An arginine on a strand of our target, a DUF2917 domain-containing protein from unclassified Caldilineaceae, places a positive charge beside a patch of hydrophobic side chains. That is the surface our nanobody faces.

Here is the target: MGQEVAIDEKVRVAVRALPAGKIAPRSFVWQGSTHFVIALGRQWVEEVDGVGWRCFLVQTQGQNSFELRWEPVEDEWVLHRGWLVNLV

And here is the starting nanobody: EVQLLESGGGEVQPGGSLRLSCAASGFTGDDYDMHWYRQAPGKQREWVSTIQDDGRILYAESVKGRFTISRDNAKNTLYLQMSSLRAEDTAVYYCARFDWEDLDEIVWGQGTLVTVKP

Here is the predicted structure of the unmutated complex.
């Protein structure tokens, strides 16, 4: 398990279209690098200030884990936090 | 019914090459992301490479440039071509199928042992 880091940045996310109109994150750009999702963990819904967000735990090719949040009405993604294995 | 069977492991000298195979049955392999993982003695299983259902290929940094993942859809078989092998590549290698909708749909093979002599 890596060290938890709060991030809270808007990010661009490439998505995989799934049956029944569902989506899953495929990659996101953060700090000038593309982070490709290799595994999907739990998904859940969070309400923040009356707005519902679809939350995804993901593992990336760098062995880090991240929590991505998607607001479907505005089609906005936030990288909420990460668990980074190489952070000092 | 759904099964993955790895083969092609063996003993090799440093700098040598091996090709691993993973025969899939019970599903169509190119409909899924397919992965190679490995587990060295006393270590946790680590991700090696992925070929996604759209054909995108990803590698762990430790193997990039030395390993090549591919698949043959006619044979429903996933491959890992390994070259420039090092002692630290010694591990049991597993193929895996991942389903983006269902976390309990991960399917693992039984593994094939690769030993790179010191």
């Amino acid at each position: 398990m890596g060290q938890e880091v709060a991030i809270d940045e808007k990010v661009r996310v490439a998505v995989r279209a799934l049956p029944a109109g569902k989506i899953a994150p495929r990659s996101f750009v953060w700090q000038g690098s593309t982070h490709f999702v290799i595994a999907l963990g739990r998904q859940w819904v969070e309400e923040v200030d009356g707005v519902g967000w679809r939350c995804f735990l993901v593992q990336t090719q760098g062995q880090n884990s991240f929590e991505l949040r998607w607001e479907p009405v505005e089609d906005e993604w936030v990288l909420h936090r990460g668990w980074l294995v190489n952070l000092v | 019914e759904v099964q993955l069977l790895e083969s092609g492991g063996g003993e090799v000298q440093p700098g040598g090459s091996l090709r691993l195979s993973c025969a899939a049955s019970g599903f169509t392999g190119d409909d899924y992301d397919m992965h190679w993982y490995r587990q060295a003695p006393g270590k946790q299983r680590e991700w090696v490479s992925t070929i996604q259902d759209d054909g995108r290929i990803l590698y762990a940094e430790s193997v990039k440039g030395r390993f090549t993942i591919s698949r043959d859809n006619a044979k429903n078989t996933l491959y890992l071509q390994m070259s420039s092998l090092r002692a630290e590549d010694t591990a049991v290698y597993y193929c895996a199928r991942f389903d983006w909708e269902d976390l309990d749909e991960i399917v693992w093979g039984q593994g094939t042992l690769v030993t790179v002599k010191p």

Every structure, and every gain, loss or tie, is a computational estimate rather than a measurement. Numbering is sequential along each chain, with no antibody scheme.

At the start, the binder's Asp33 and Asp53 form salt bridges with that arginine, target Arg16, while Asp53 and Asp54 pair with target Arg26. CDR2 and framework Trp47 cover target Phe36, Ile38 and Gln61, and CDR3 lies over target Leu18, Ala39 and Leu40. Each mutant is built on, and compared with, the best design so far, which we call the reference.

The binder with His35Ile, Gln52Tyr, Asp53Glu and Phe98Leu is predicted to be a far weaker hit than the reference. In the reference's CDR2, Gln52 hydrogen-bonds to the backbone of target Val37, and Asp53 bridges both target arginines. Larger side chains may upset that spacing, but the mutant has no reliable pose to check.

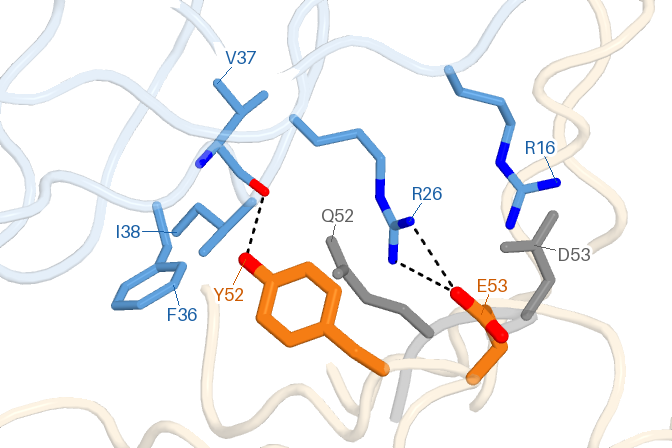
Gln52Tyr and Asp53Glu near target Arg16, Arg26 and Val37, with old side chains gray, new ones orange and target residues blue. Throughout, dashed lines are the polar contacts of just the one model drawn; the text follows the consensus of the predictions, so the two can differ.

The set Thr50Val, Asp54Phe, Arg56Trp and Glu101Ala is computed to underperform the reference by a wide margin. Phenylalanine cannot replace Asp54's salt bridge to target Arg26, and tryptophan adds bulk where Arg56 rests on target Phe36. Either could hurt, though the model cannot place this binder with confidence.

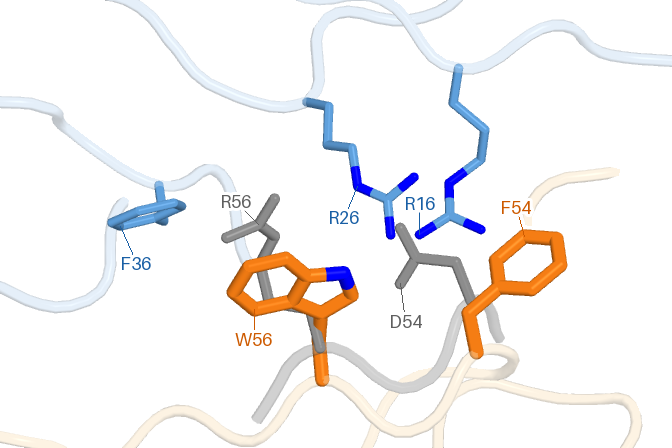
Arg56Trp and Asp54Phe beside target Arg16, Arg26 and Phe36.

With Asp33Asn, Asp53Pro, Asp54Ser and Leu103Ile in place, we expect the target to be engaged far less well. All the aspartates facing the target arginines become neutral, and no dependable pose emerges. Lost charge pairing is the likely cause, although CDR3 also changes shape where Leu103 meets target Leu40 and Gly41.

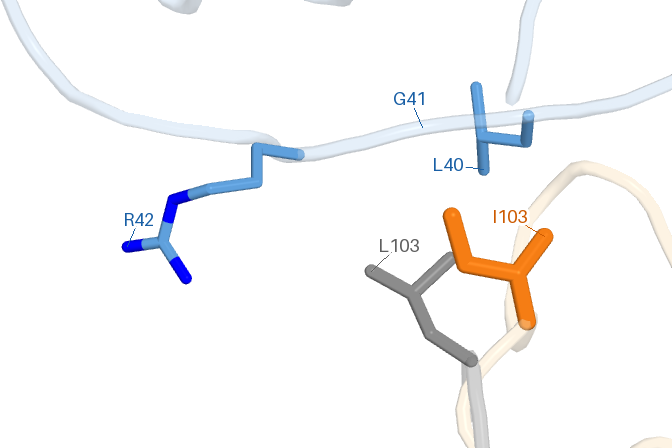
Leu103Ile, laid onto the reference pose, by target Leu40, Gly41 and Arg42.

For Thr50Ile, Asp53Gly, Leu58Ile and Glu101Ala, the predicted outcome is a large loss of affinity. Glycine removes Asp53's salt bridges and may loosen CDR2, while isoleucine moves the branch point where Leu58 lies against target Phe36 and Gln61. The new contacts are uncertain, and we cannot separate these effects.

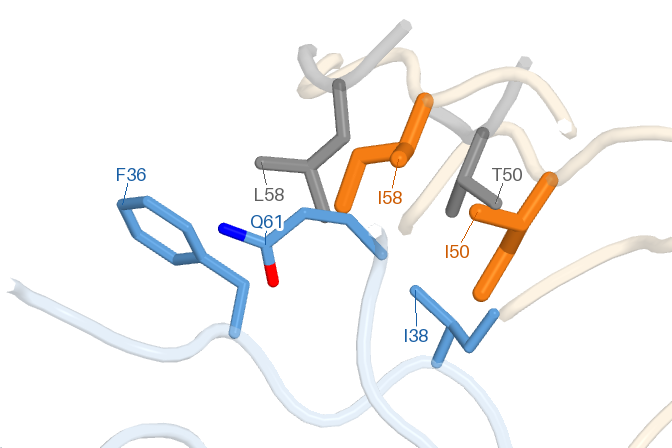
Leu58Ile and Thr50Ile with target Phe36, Ile38 and Gln61.

The binder with His35Tyr alone is modelled as a weaker hit. His35, in CDR1, only grazes target Ile38, yet the mutant has no settled pose. Perhaps the larger ring does not fit: a light contact need not mean spare room.

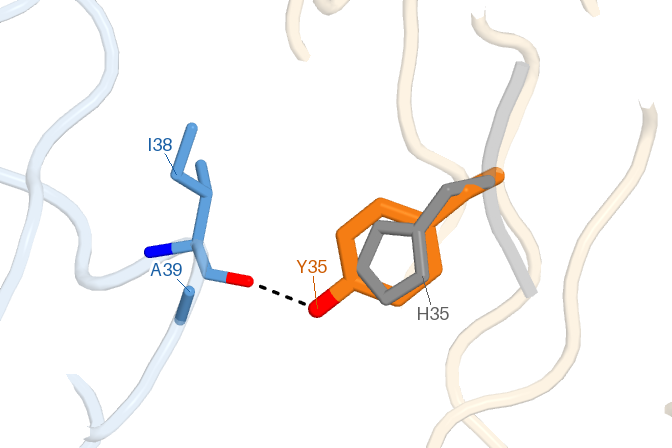
His35Tyr next to target Ile38 and Ala39.

Together, Arg56Ile, Phe98Tyr, Trp100Asp and Glu101Phe fall far below the reference in the prediction. In CDR3, Trp100 spreads across target Arg16, Leu18, Val37 and Leu40, and Phe98 covers target Ala39. A small acid and an added hydroxyl plausibly suit this mostly nonpolar patch poorly, though we have no trustworthy structure to confirm it.

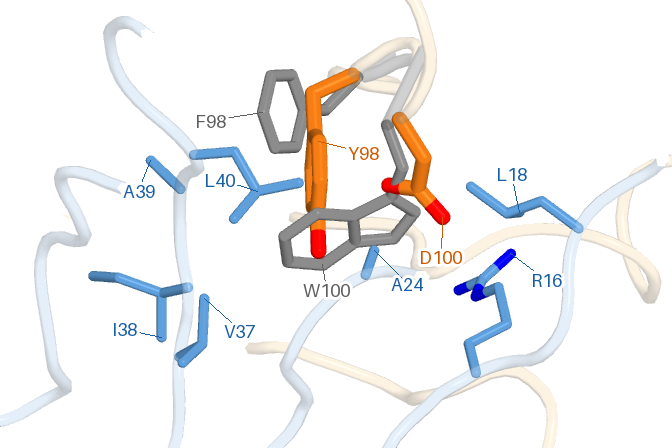
Trp100Asp and Phe98Tyr among target Arg16, Leu18, Ala39 and Leu40.

With Asp33Glu, Asp53Tyr, Phe98Leu and Glu101Val, computed engagement is far worse and the pose is unresolved. Both acidic partners of target Arg16 change, one growing longer and the other losing its charge. The ring over target Ala39 goes too, so several explanations remain open.

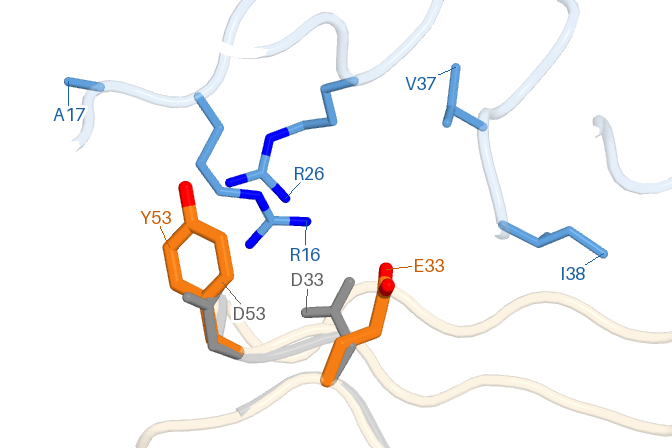
Asp53Tyr and Asp33Glu, overlaid on the reference pose, near target Arg16 and Arg26.

For Asp33Leu, Asp54Glu, Arg56Gln and Phe98Ile, the prediction is a loss of affinity. Leucine resembles Asp33 in shape but offers target Arg16 no charge, and isoleucine lacks the flat face Phe98 presents to target Ala39. Both may contribute, but where this mutant sits is unclear.

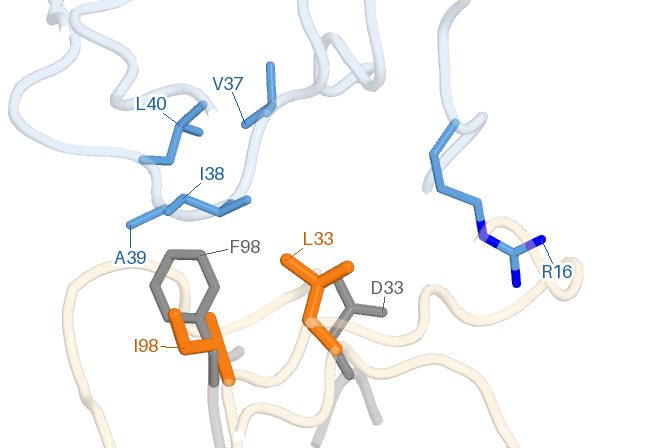
Phe98Ile and Asp33Leu with target Arg16, Ile38 and Ala39.

The binder carrying Asp54Gln, Arg56Ile, Trp100Asn and Glu101Met is expected to be a weaker hit. It gives up an acid facing target Arg26 and the broad ring over target Leu18 and Leu40. Smaller, polar asparagine probably leaves that patch poorly covered, although no firm pose shows this.

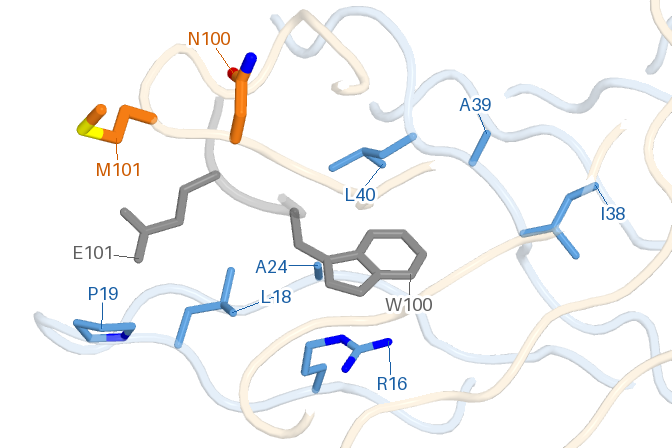
Trp100Asn and Glu101Met, laid onto the reference pose, by target Arg16, Leu18, Pro19 and Leu40.

Asp33Glu by itself is computed to underperform the reference severely. This CDR1 substitution keeps the charge that pairs with target Arg16 and adds just one methylene, yet the binder no longer docks convincingly. We can infer that the salt bridge depends on reach as well as charge.

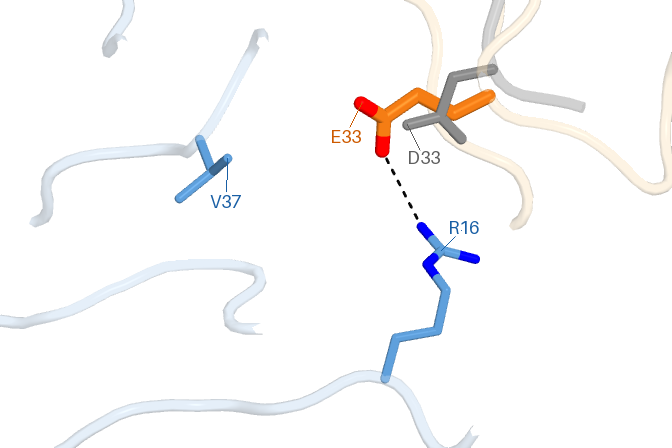
Asp33Glu beside target Arg16 and Val37.

With Gly29Asn, Gln52Phe, Trp100Phe and Glu101Asp in place, the target is predicted to be engaged better than by the reference. Glu101 merely rests on target Pro19, whereas the shorter Asp101 forms a salt bridge with target Lys22. Phe100 keeps an aromatic face on target Arg16, Leu18 and Leu40. Phe52 trades the hydrogen bond to target Val37 for packing against it, and binder His35 now presses on target Ile38 and hydrogen-bonds to its backbone.

Position 29 makes no lasting contact before or after. The added charge pair and packing may explain the gain, but no single substitution can take the credit. All four carry forward in the new reference.

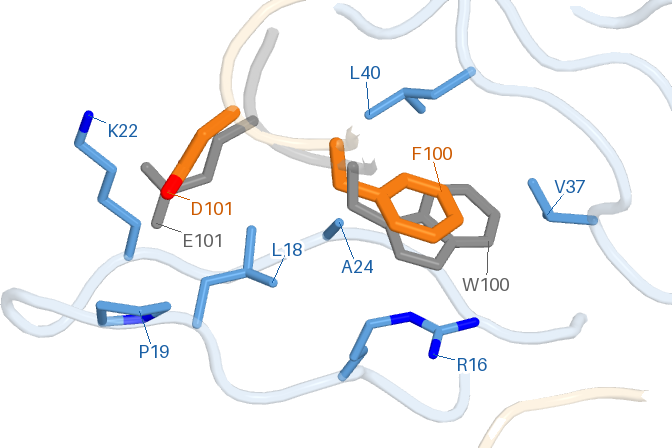
Trp100Phe and Glu101Asp with target Arg16, Leu18, Pro19 and Lys22.

For Asp33Glu, Thr50Leu, Leu58Asn and Phe100Tyr, predicted affinity drops sharply, and no clear pose remains. Asp33Glu, already costly alone, may be enough to explain this. The others add bulk beside target Ile38 and polar groups near target Phe36 and Leu18, so we cannot clear them either.

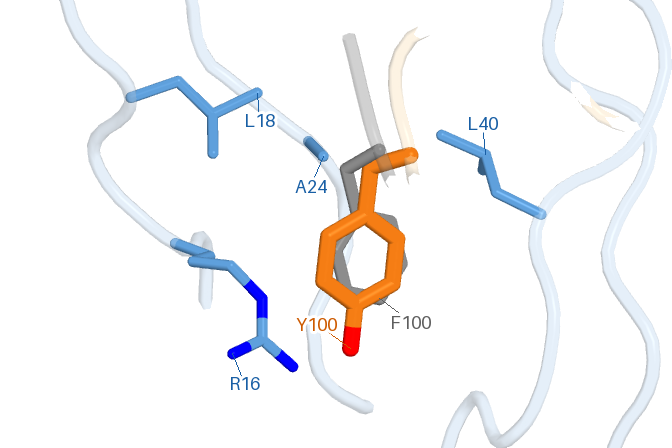
Phe100Tyr, overlaid on the reference pose, among target Arg16, Leu18, Ala24 and Leu40.

The binder with Ile106Asn is modelled as a far stronger hit, and becomes the reference. Neither side chain at this CDR3 position touches the target consistently. Elsewhere, binder Trp47 gains a backbone hydrogen bond with target Gln63, while His35 loses its hydrogen bond and Asp54 its salt bridge. Phe52 moves from target Val37 to Phe36, and Phe100 now lies on target Arg16, Ala24, Val37, Ala39 and Leu40.

These contacts do not explain so large a gain. One possibility is that a polar residue here changes how CDR3 sits, and with it the whole binder.

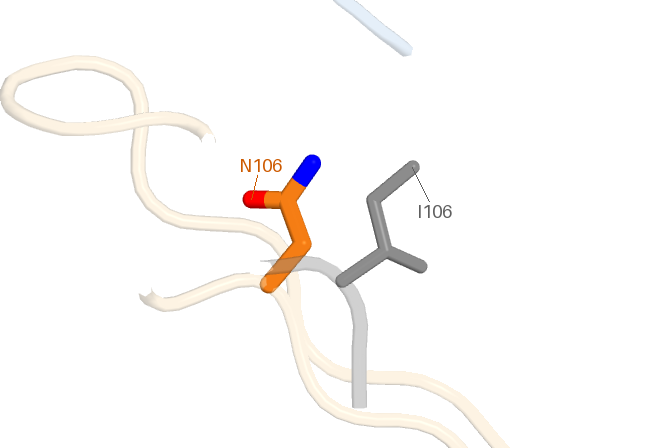
Ile106Asn, with no target residue close enough to be drawn.

The set Asp33Thr, Phe52Ile, Phe100Glu and Asp101Leu is predicted to trail this reference badly. It removes acids paired with target Arg16 and Lys22, along with the rings on target Phe36 and Leu40. No credible pose results, presumably because charge pairing and packing suffer together.

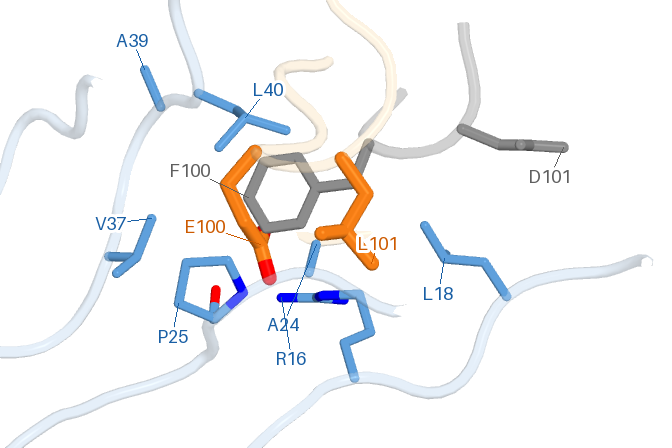
Phe100Glu and Asp101Leu, laid onto the reference pose, near target Arg16, Leu18, Ala24 and Leu40.

With His35Met, modelled engagement is far worse, and the binder's placement becomes uncertain. His35 sits against target Ile38, which might seem a natural partner for methionine. Since tyrosine also loses here, the position may need histidine's compact, polar ring.

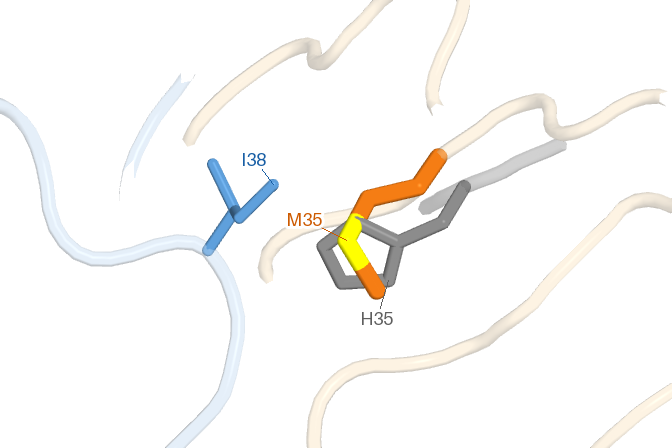
His35Met next to target Ile38.

For Phe52Val, the computed outcome is a large loss of affinity. Phe52 lays its ring against target Phe36. Valine is hydrophobic too, but it is short and branched near the backbone, and probably cannot span that gap, though we have no secure pose to inspect.

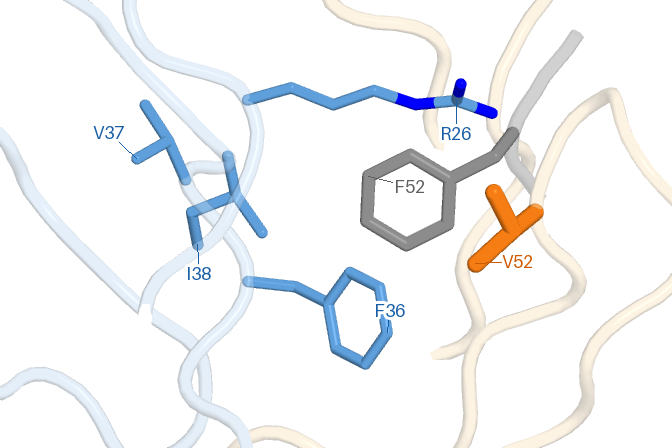
Phe52Val with target Arg26, Phe36, Val37 and Ile38.

The binder with Phe52Gln, a return to the starting residue, is predicted to be a weaker hit. Gln52 recovers its hydrogen bond to the backbone of target Val37, and Asp54 its salt bridge to target Arg26. But the ring on target Phe36 is gone, and binder Leu58, Phe100 and Asp101 lose touch with target Gln61, Val37 and Pro19, respectively. Packing seems to be worth more here than the restored polar contacts, which may nevertheless explain why glutamine costs less than valine.

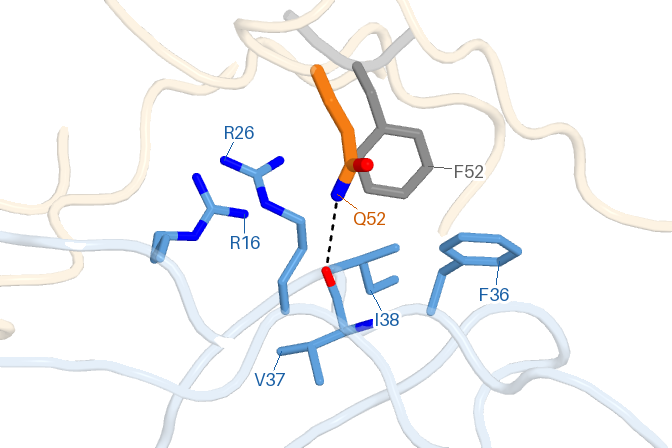
Phe52Gln beside target Arg26, Phe36 and Val37.

The combination Asp33Tyr, Arg56Phe, Phe100Glu and Asp101Met is computed to underperform the reference. Target Arg16 now takes a hydrogen bond from Tyr33, which also touches target Ile38, and a salt bridge from Glu100. Phe56 keeps the contact with target Phe36. However, Glu100 covers less of the hydrophobic patch, and Met101 leans on target Lys22 without pairing with its charge.

Binder Phe52 also shifts from target Phe36 to Arg26, Asp54 replaces Asp53 as that arginine's partner, and Leu58 leaves target Gln61. The new contacts apparently do not repay those lost.

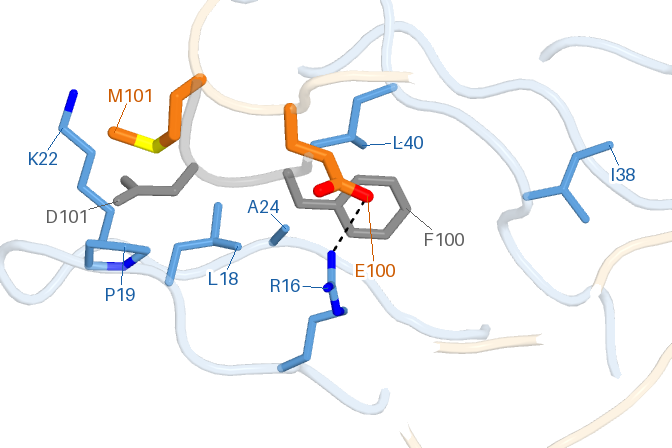
Phe100Glu and Asp101Met among target Arg16, Leu18, Lys22 and Leu40.

So the best design overall carries Gly29Asn, Gln52Phe, Trp100Phe, Glu101Asp and Ile106Asn. It is predicted to do far better than the start, with moderate confidence in its interface.

Here is its sequence: EVQLLESGGGEVQPGGSLRLSCAASGFTNDDYDMHWYRQAPGKQREWVSTIFDDGRILYAESVKGRFTISRDNAKNTLYLQMSSLRAEDTAVYYCARFDFDDLDENVWGQGTLVTVKP

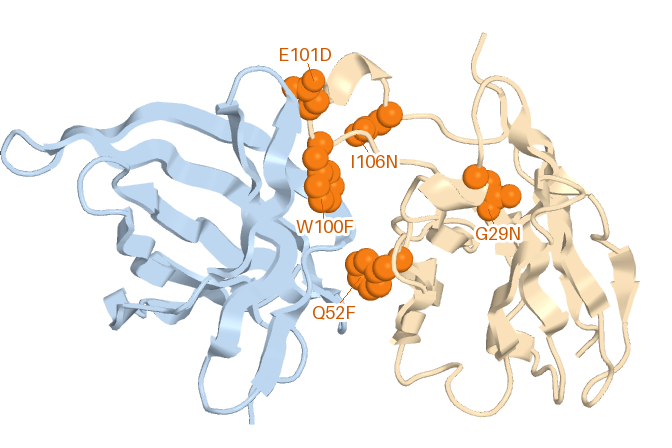
The whole final complex, target pale blue and binder pale orange, with side chains that differ from the start as orange spheres.

What, then, does this target want? The predictions favor short acids facing its positive charges: binder Asp33 and Asp53 at target Arg16, Asp53 also at target Arg26, and Asp101 at target Lys22. For the nonpolar surface, they favor Phe52 on target Phe36, supported by Arg56 and Leu58, and His35 and Trp47 on target Ile38. In CDR3, Phe98, Phe100 and Leu103 cover the patch around target Ala39 and Leu40, and asparagine is preferred to isoleucine at 106, away from direct contact.

The evidence is cleanest at binder positions 33, 35, 52 and 106, where substitutions are tested alone. The predictions argue against lengthening Asp33, exchanging His35 for tyrosine or methionine, and shrinking Phe52. Less directly, they argue against stripping away the acids or trading the ring at 100 for a small polar or acidic side chain.